The binder covered a surface of a gammaproteobacterial fimbrial protein where strands run alongside exposed loops. Nonpolar side chains lay there among acidic and small polar ones, and an antibody Fv reached them with loops from both its heavy and light chains. All binding outcomes here are predictions, drawn from modeled complexes of target and binder and not from measurements.

Target sequence: MKMSKKFLAGALIFSACSALSTVAQADNTITFNGIVSDTTCTATIDGGVTAIDMGTTSVADLKAYTFGAAKNFSFSLADCPTAEEGGNSVARVTFGGVSDTANSDYFKNQATDEPATGVAVALFDEAGNVMKNNEEGSDVDISSGAATIPFTVKMVKSGDADPTKGTVQTTVTYNVTYH

Starting design: VH: QVQLVQSGAEVKKPGSSVKVSCKASGGSLLDRAIGWVRQAPGQGLEWVGSVNAFIEFPNYARKFQGRVTITADKSSNIAYMELTSLRFEDTAVYYCARPGLTKKTPGRPRYGYGFDVWGQGTTVTVSS VL: QSALTQPPSASGSPGQSVTISCTGTYNNPLRYNSVSWYQQHAGKVPKLMIFEVSQRPSGVPDRFSGSKSGNTASLTVSGLQAEDEADYYCSSYAYSIREIVFGGGTKLTVL

Here is the predicted structure of the unmutated complex.
């Protein structure tokens, strides 16, 4: 049984209560914090999680292909005022966080326990285009009062140095703007 | 520069399946989507679906959901479209195509939804 | 019926301008700037003429132009030449259903 990370947005400090003294393994996660600003819709990730397990990616794959395996997740907007109700027609999602030193479009590995080096975290939209750190994504139609937007996370080789094995964790903040 | 070369024509019976291949040369399928568009005789263009091999995410037109599987093999640089439970109206030329860049940007290229490179087409005839 | 509607035919004389329309019907396929136009000569594969409403790929003559206003995209061919006789398709990404949609096509005849 694979133990989840204890710092998965606090709400995921669940221990597997049925697990009989299993050794916790470090998980490679991306954690999402929402910003309350101009909140027109309710935003959730995969039905209400705050963290996505990126799984394991080999050093060899990062050297050969630059990117690790894809992990898809859904960003849902709900309870938006419809266009008939005078609501907005468009939303845009921005992900922000600590930039990777080698490439500011990516998110820095913030793991503190046996961190992998030469590895960052990247986000992509449904067309496979990078969701650059702190840049607005594409238009999302919310005129019906809802939308579901697929996103993808990958580990990525950072800079020219060979990556080392270890843990990968990053925290990003999402913000939704309405138009 | 980049070329998409498709497998040869196929004649199939109703109820069977077909798998069409699309090999890229002069560029990789790993960094973008590959789409499949068909054209029945004397008819217009119809999108069947796409797979983005980079984000490992297939996307199918609702009309084909449940009958189509679109895949890409990163090691061979070949995409496939498999269509099952063939009907007479599935007789068409099937094209693979890839999206072009939107604008030149530093770092990873950005892709849109306009198909700038097309395969030569694969004729699939469904006949008893 | 397609979510994008085109007239089935259009015509013009050499040297004139012709505009082909592409109107969204359902699923708001023209709400965003993902419109493309394709030219297809008989027996040939489609060729991308316009992307992102108004952008021309390298090698496409500047007499081909695209625009969008409200719920209608337009392809304008100026200085019409005999080789412009072909089928023309508009296309867009309908974000609400995550599908690429093609118009029914317009046969352009050069008189």
């Amino acid at each position: 049984m694979k133990m989840s990370k204890k710092f998965l947005a606090g709400a995921l400090i669940f221990s597997a209560c049925s697990a009989l003294s299993t050794v916790a393994q470090a998980d490679n996660t991306i954690t999402f914090n929402g910003i309350v600003s101009d909140t027109t819709c309710t935003a959730t990730i995969d039905g209400g999680v705050t963290a996505i397990d990126m799984g394991t990616t080999s050093v060899a794959d990062l050297k050969a292909y630059t990117f690790g395996a894809a992990k898809n997740f859904s960003f849902s907007l709900a309870d938006c005022p419809t266009a008939e109700e005078g609501g907005n027609s468009v939303a845009r999602v921005t992900f922000g966080g600590v930039s990777d030193t080698a490439n500011s479009d990516y998110f820095k590995n913030q793991a503190t326990d046996e961190p992998a080096t030469g590895v960052a975290v990247a986000l992509f939209d449904e067309a496979g285009n990078v969701m650059k750190n702190n840049e607005e994504g594409s238009d999302v139609d919310i005129s019906s009062g809802a939308a579901t937007i697929p996103f993808t996370v990958k580990m990525v080789k950072s800079g020219d140095a060979d990556p080392t094995k270890g843990t990968v964790q990053t925290t990003v903040t999402y913000n939704v703007t309405y138009h | 520069q980049v070329q998409l070369v498709q497998s040869g024509a196929e004649v199939k019976k109703p109820g069977s399946s077909v798998k069409v291949s699309c090999k890229a040369s002069g560029g990789s399928l790993l960094d973008r989507a590959i789409g499949w568009v068909r054209q029945a005789p004397g008819q217009g263009l119809e999108w069947v679906g796409s797979v983005n091999a980079f984000i490992e995410f297939p996307n199918y037109a609702r009309k084909f959901q449940g009958r189509v599987t679109i895949t890409a093999d990163k090691s061979s640089n070949i995409a496939y479209m498999e269509l099952t439970s063939l009907r007479f109206e599935d007789t068409a030329v099937y094209y693979c195509a890839r999206p072009g860049l939107t604008k030149k940007t530093p770092g990873r290229p950005r892709y849109g939804y306009g198909f700038d490179v097309w395969g030569q087409g694969t004729t699939v005839t469904v006949s008893s | 019926q397609s979510a994008l509607t085109q007239p089935p035919s259009a015509s013009g004389s050499p040297g004139q301008s012709v505009t082909i329309s592409c109107t969204g019907t359902y699923n708001n396929p023209l709400r965003y700037n993902s419109v493309s136009w394709y030219q297809q000569h008989a027996g040939k594969v489609p060729k991308l003429m316009i992307f992102e409403v108004s952008q021309r790929p390298s090698g496409v003559p500047d007499r081909f132009s695209g625009s969008k206003s409200g719920n209608t995209a337009s392809l304008t061919v100026s200085g019409l030449q005999a080789e412009d006789e072909a089928d023309y398709y508009c296309s867009s990404y309908a974000y609400s259903i995550r599908e690429i949609v093609f118009g029914g096509g317009t046969k352009l005849t050069v008189l």

Numbering is sequential along each chain, not an antibody scheme. Binder residues are marked heavy or light. At the start, heavy CDR-H2 lay against target Phe67, Phe124, Pro150 and Lys154, and CDR-H3 met the target loop around Asn129. Light CDR-L1 reached target Ser89 and Asp141, while CDR-L3 faced target Glu126.

The first design changed heavy Pro58 to Thr and heavy Pro109 to Arg, and it came out ahead in the prediction. Position 58 in CDR-H2 had no steady target contact with either residue, and position 109 in CDR-H3 only grazed target Asn129 both times. Nearby, heavy Ile55 gained a backbone hydrogen bond to target Asn72. Removing a proline may have let a loop settle differently, but neither edit could be credited alone. Both were carried forward.

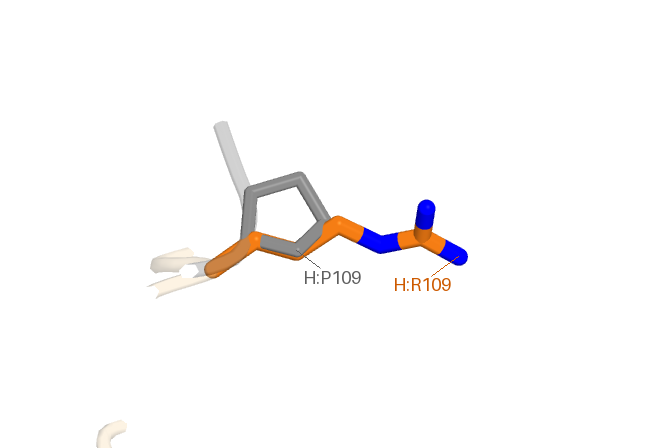
Heavy Pro109 to Arg, with no target residue near enough to draw; in the close-ups the old side chain is gray, the new one orange and target residues blue. Here and below, any dashes link polar atoms that lie close in one sampled model; a bond that most other predictions lack is treated as absent in the text.

Heavy Arg108 to His, in CDR-H3, had a positive predicted effect. The arginine had formed salt bridges with target Asp105 and Glu135, but it also lay against the like-charged target Lys132. Histidine gave up the bridges, stayed against Lys132 and hydrogen-bonded to it. A mostly neutral ring probably suited that lysine well enough to outweigh the lost pairings. This became the best design so far.

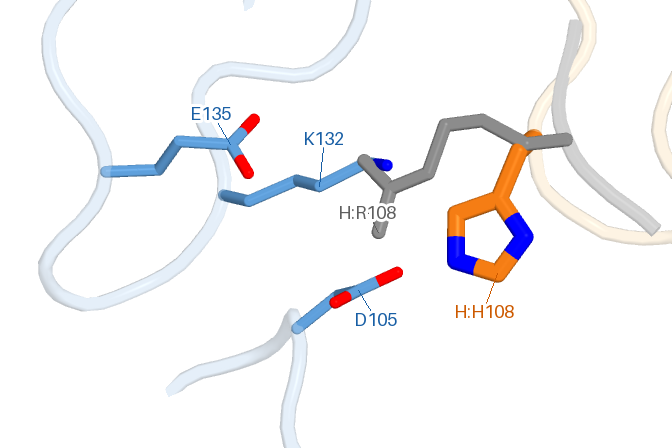
Heavy Arg108 to His, with target Asp105, Lys132 and Glu135.

With heavy Tyr113 changed to Lys, the design came out behind in the prediction. The CDR-H3 tyrosine had brushed target Glu126 and Ala127, whereas lysine brushed only Ala127 and formed no salt bridge with the glutamate. Such faint contacts explained little, though the ring may have helped shape the loop. Tyrosine stayed.

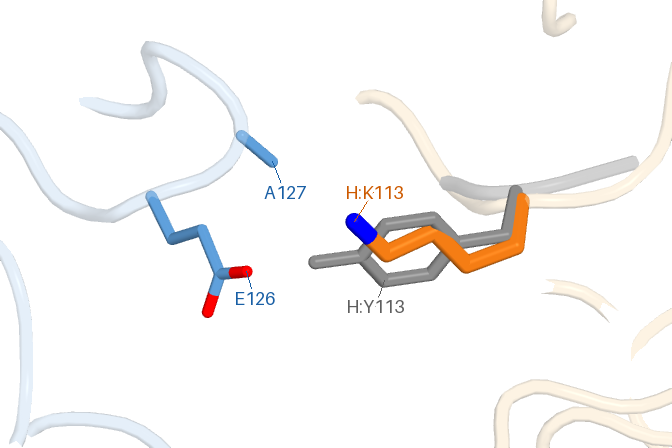
Heavy Tyr113 to Lys, with target Glu126 and Ala127.

Heavy Phe57 to Gln, heavy Gly107 to Arg and light Tyr93 to Lys together had a strongly negative predicted effect. Gln57 traded faint contact with target Asn72 and Pro150 for a hydrogen bond to Asn72, and position 107 stayed clear of the target. Lys93 replaced the tyrosine's packing and hydrogen bond at target Glu126 with a salt bridge. The pose shifted, adding some contacts but breaking the hydrogen bonds from heavy His108 to target Lys132 and from light Arg31 to target Ser89. The new polar pairings apparently did not make up for the disturbance, and the edits were dropped.

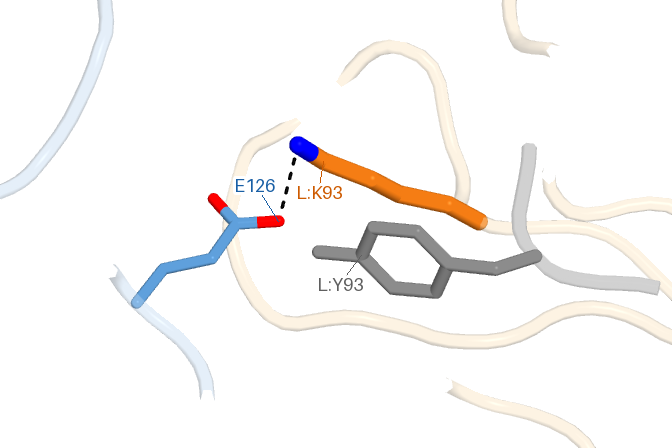
Light Tyr93 to Lys, with target Glu126.

A design pairing heavy Phe54 to Val with light Arg98 to Ser fell far behind in the prediction. Phe54 had rested against target Phe67, Phe124 and Lys154, with a backbone hydrogen bond to the lysine. Arg98 had lain against target Glu126 and Pro150, forming a salt bridge with the former and a hydrogen bond to the backbone of target Thr148. The variant could not be placed reliably on the target. Shortening two well-engaged side chains probably removed too much support, and neither edit was kept.

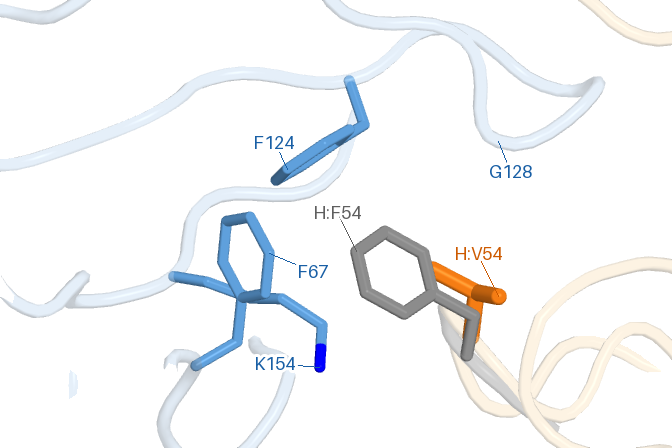
Heavy Phe54 to Val, laid onto the earlier design's pose, with target Phe67, Phe124, Gly128 and Lys154.

The predicted effect was negative for heavy Lys104 to Arg, light Arg31 to Phe and light Ser54 to Asn. Light Arg31 had held a hydrogen bond to target Ser89 and a salt bridge to target Asp141, and phenylalanine replaced these with packing against target Asp139. Its neighbor, light Tyr32, lost a hydrogen bond to the Asp141 backbone. Heavy Arg104 just reached target Ser138, and light position 54 stayed out of contact. The lost polar bonds may have cost more than the added packing returned. The set was discarded.

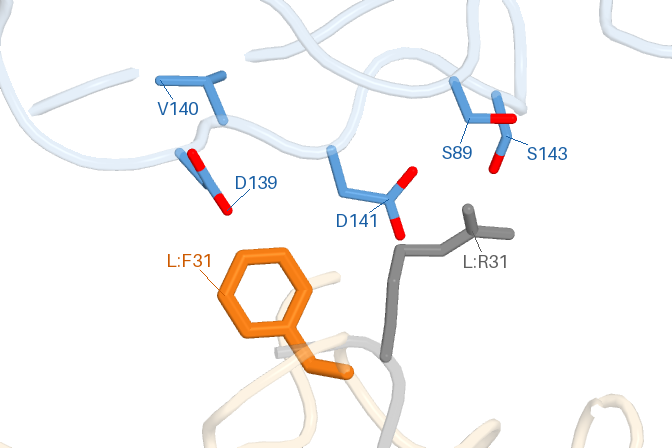
Light Arg31 to Phe, with target Ser89, Asp139, Val140, Asp141 and Ser143.

Heavy Gly107 to Ala left the prediction essentially unchanged. Neither residue made steady contact with the target, so this part of CDR-H3 seemed to tolerate a methyl group without profiting from it. Glycine was retained.

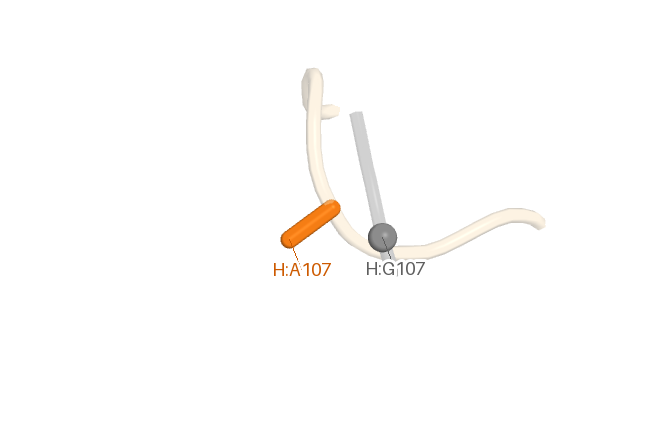
Heavy Gly107 to Ala, with no target residue near enough to draw.

Changing heavy Glu56 to Thr, heavy Phe57 to Ser and heavy Gly107 to Lys put the design far behind in the prediction. Glu56 had packed against target Ala70 and hydrogen-bonded to its backbone. Thr56 did neither, making a backbone hydrogen bond to target Asn72 instead. Ser57 lost the ring's faint contacts, and Lys107 found no partner. The shorter CDR-H2 side chains probably covered the target less well, and all were dropped.

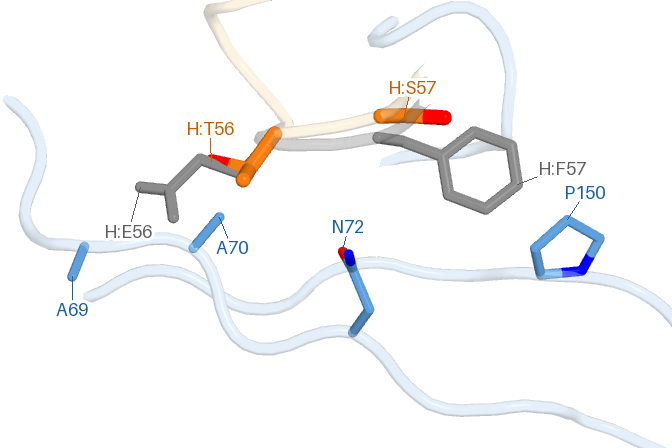
Heavy Glu56 to Thr and Phe57 to Ser, with target Ala69, Ala70, Asn72 and Pro150.

Heavy Lys103 to Arg with light Arg31 to Phe came out behind in the prediction. Position 103 had no steady contact either way. Phe31 lay against target Asp139 and Asp141, again without the arginine's polar bonds. Light Tyr32 exchanged its hydrogen bond to the Asp141 backbone for one to the backbone of target Ser89, suggesting that the adjacent rings had to accommodate each other. Neither edit was adopted.

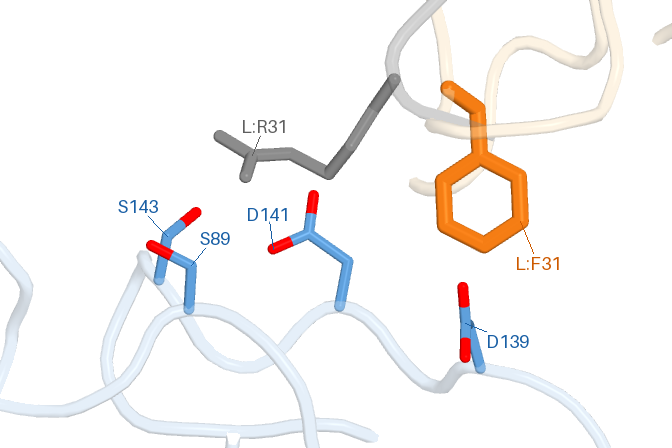
Light Arg31 to Phe, with target Ser89, Asp139, Asp141 and Ser143.

For heavy Glu56 to Leu with heavy Arg109 to Leu, the predicted effect was negative and large. Leu56 still packed against target Ala70 and gained a backbone hydrogen bond to target Asn72, but its side chain could not bond to the Ala70 backbone. Leu109 grazed target Asn129 as arginine had, while heavy His108 switched its hydrogen bond from target Lys132 to target Asp105. Either lost bond could have mattered, and the pair was set aside.

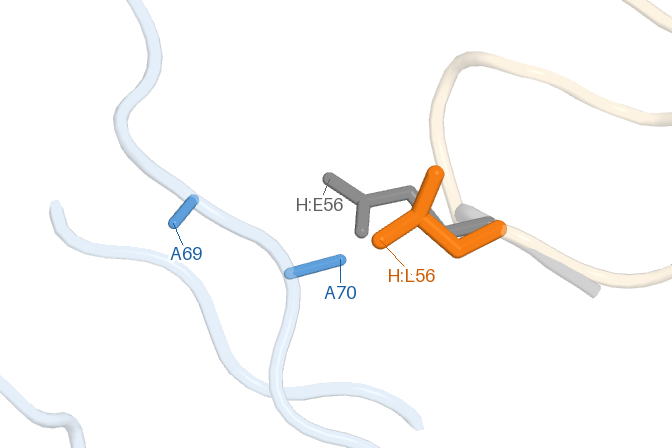
Heavy Glu56 to Leu, with target Ala69 and Ala70.

The prediction put heavy Tyr113 to His behind the best design so far. Histidine brushed target Glu126 but no longer Ala127. Elsewhere, heavy Ile55 left target Gly128, and light Arg98 lost its salt bridge to Glu126. Taken with the lysine result, this suggested that the larger tyrosine ring supported the surrounding interface, and it was kept.

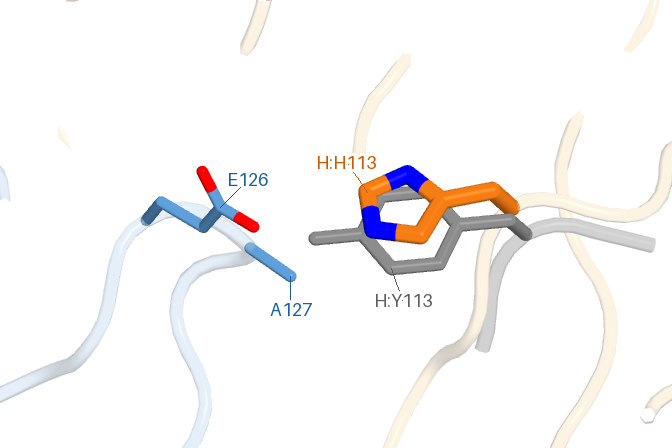
Heavy Tyr113 to His, with target Glu126 and Ala127.

Heavy Phe54 to Thr combined with light Arg31 to Asn came out far behind in the prediction. No dependable pose emerged, so there were no new contacts to inspect. Threonine presumably could not match the ring's fit against target Phe67 and Phe124, and asparagine lacked the charge to pair with target Asp141. Both edits were dropped.

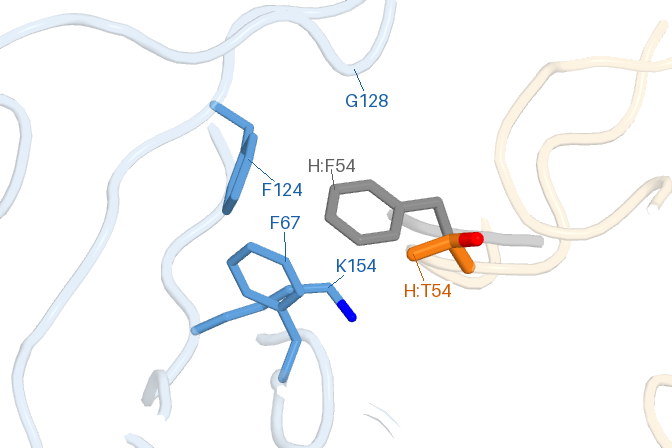
Heavy Phe54 to Thr, laid onto the earlier design's pose, with target Phe67, Phe124, Gly128 and Lys154.

Returning heavy His108 to Arg and heavy Arg109 to Pro, along with heavy Tyr111 to Leu, had a negative predicted effect. Arg108 only skimmed target Phe124 and Gly128, leaving the contact with target Lys132 unmade, and Pro109 had no steady contact. Leu111 preserved the backbone hydrogen bond to target Asn129. The result fitted the earlier preference for histidine without isolating it, and the best design so far stood.

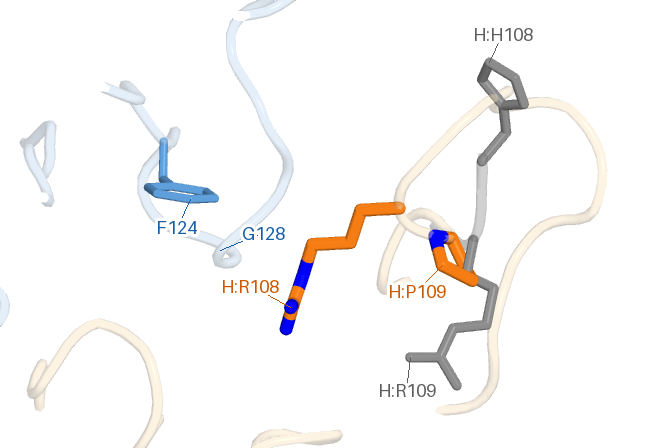
Heavy His108 to Arg and Arg109 to Pro, with the old binder laid onto the new pose beside target Phe124 and Gly128.

Heavy Phe54 to Tyr had a strongly negative predicted effect. With just a hydroxyl added, the packing against target Phe67, Phe124 and Lys154 gave way to a model with no reliable placement. The site probably had neither room nor a partner for that polar group. Since the smaller valine and threonine had also appeared only in unplaced designs, a close fit to phenylalanine seemed likely, and it stayed.

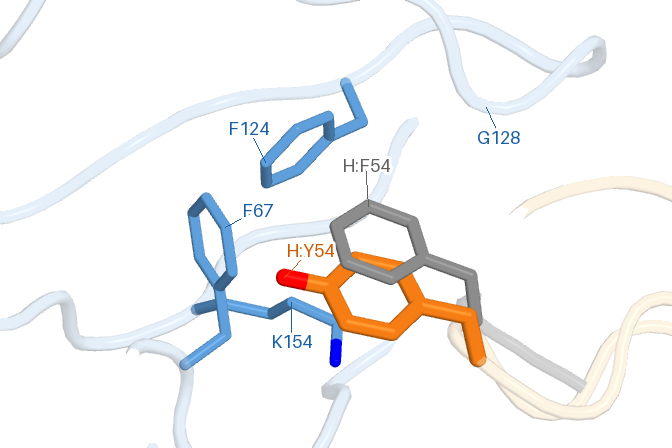
Heavy Phe54 to Tyr, laid onto the earlier design's pose, with target Phe67, Phe124, Gly128 and Lys154.

A design with heavy Lys104 to Arg, light Arg31 to Phe and light Tyr32 to Gly came out ahead in the prediction. Position 104 made no steady contact. Gly32 only skimmed target Asp139 and Asp141, where tyrosine had packed and bonded to the Asp141 backbone. Phe31 gave up the arginine's polar bonds but now lay against target Ser89, Asp141 and Ser143, with its own backbone bonded to Asp141. Light Pro29 also reached Asp141, and heavy Arg110 bonded to target Ser138, while light Arg98 lost its polar bonds to target Glu126 and Thr148. Both designs with Phe31 beside Tyr32 had fallen behind, so glycine may have given the ring room or freed the loop, although no edit was isolated. All three were kept.

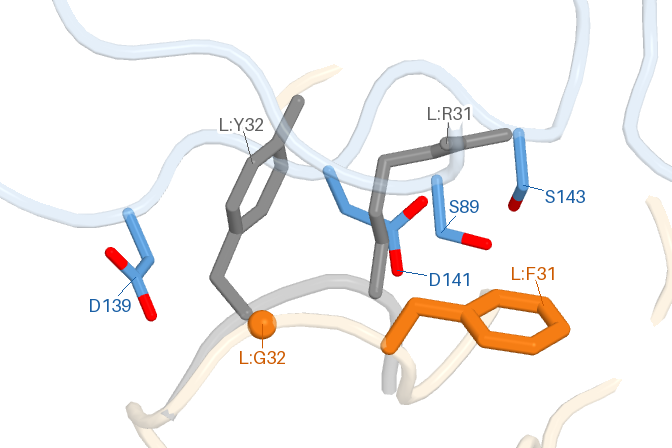
Light Arg31 to Phe and Tyr32 to Gly, with the old binder laid onto the new pose beside target Ser89, Asp139, Asp141 and Ser143.

That design was the overall best, far ahead of the start in the prediction and with a confidently modeled interface. It carried heavy Thr58, Arg104, His108 and Arg109, and light Phe31 and Gly32.

Final design: VH: QVQLVQSGAEVKKPGSSVKVSCKASGGSLLDRAIGWVRQAPGQGLEWVGSVNAFIEFTNYARKFQGRVTITADKSSNIAYMELTSLRFEDTAVYYCARPGLTKRTPGHRRYGYGFDVWGQGTTVTVSS VL: QSALTQPPSASGSPGQSVTISCTGTYNNPLFGNSVSWYQQHAGKVPKLMIFEVSQRPSGVPDRFSGSKSGNTASLTVSGLQAEDEADYYCSSYAYSIREIVFGGGTKLTVL

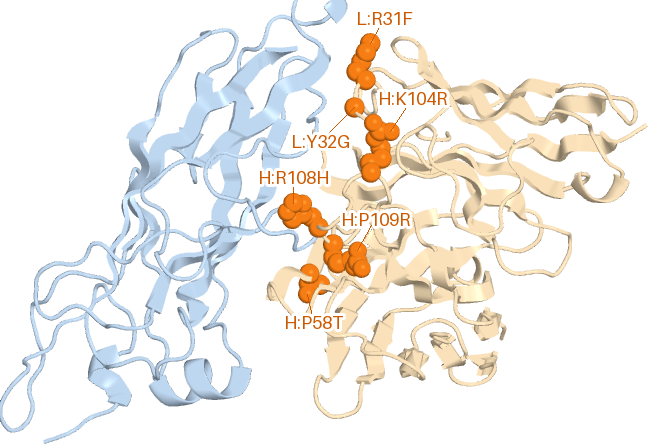
The whole final complex, with the target pale blue, the binder pale orange and side chains that differ from the start as orange spheres.

On this target, the predictions favored phenylalanine at heavy 54 against target Phe67, Phe124 and Lys154, histidine over arginine at heavy 108 beside target Lys132, and tyrosine at heavy 113 near target Glu126. Evidence from combined edits supported keeping heavy Glu56 at the target Ala70 backbone, heavy Phe57 on target Pro150, and light Tyr93 and Arg98 in CDR-L3. Heavy Ile55, heavy Arg110 and light Tyr95 also carried the final interface but were never varied. Near target Asp141, light Phe31 was favored only in the design that also had glycine at light 32. The predictions argued against a hydroxyl on the heavy 54 ring, against shortening CDR-H2 side chains, and against trading a tyrosine for lysine merely because a target acid lay nearby.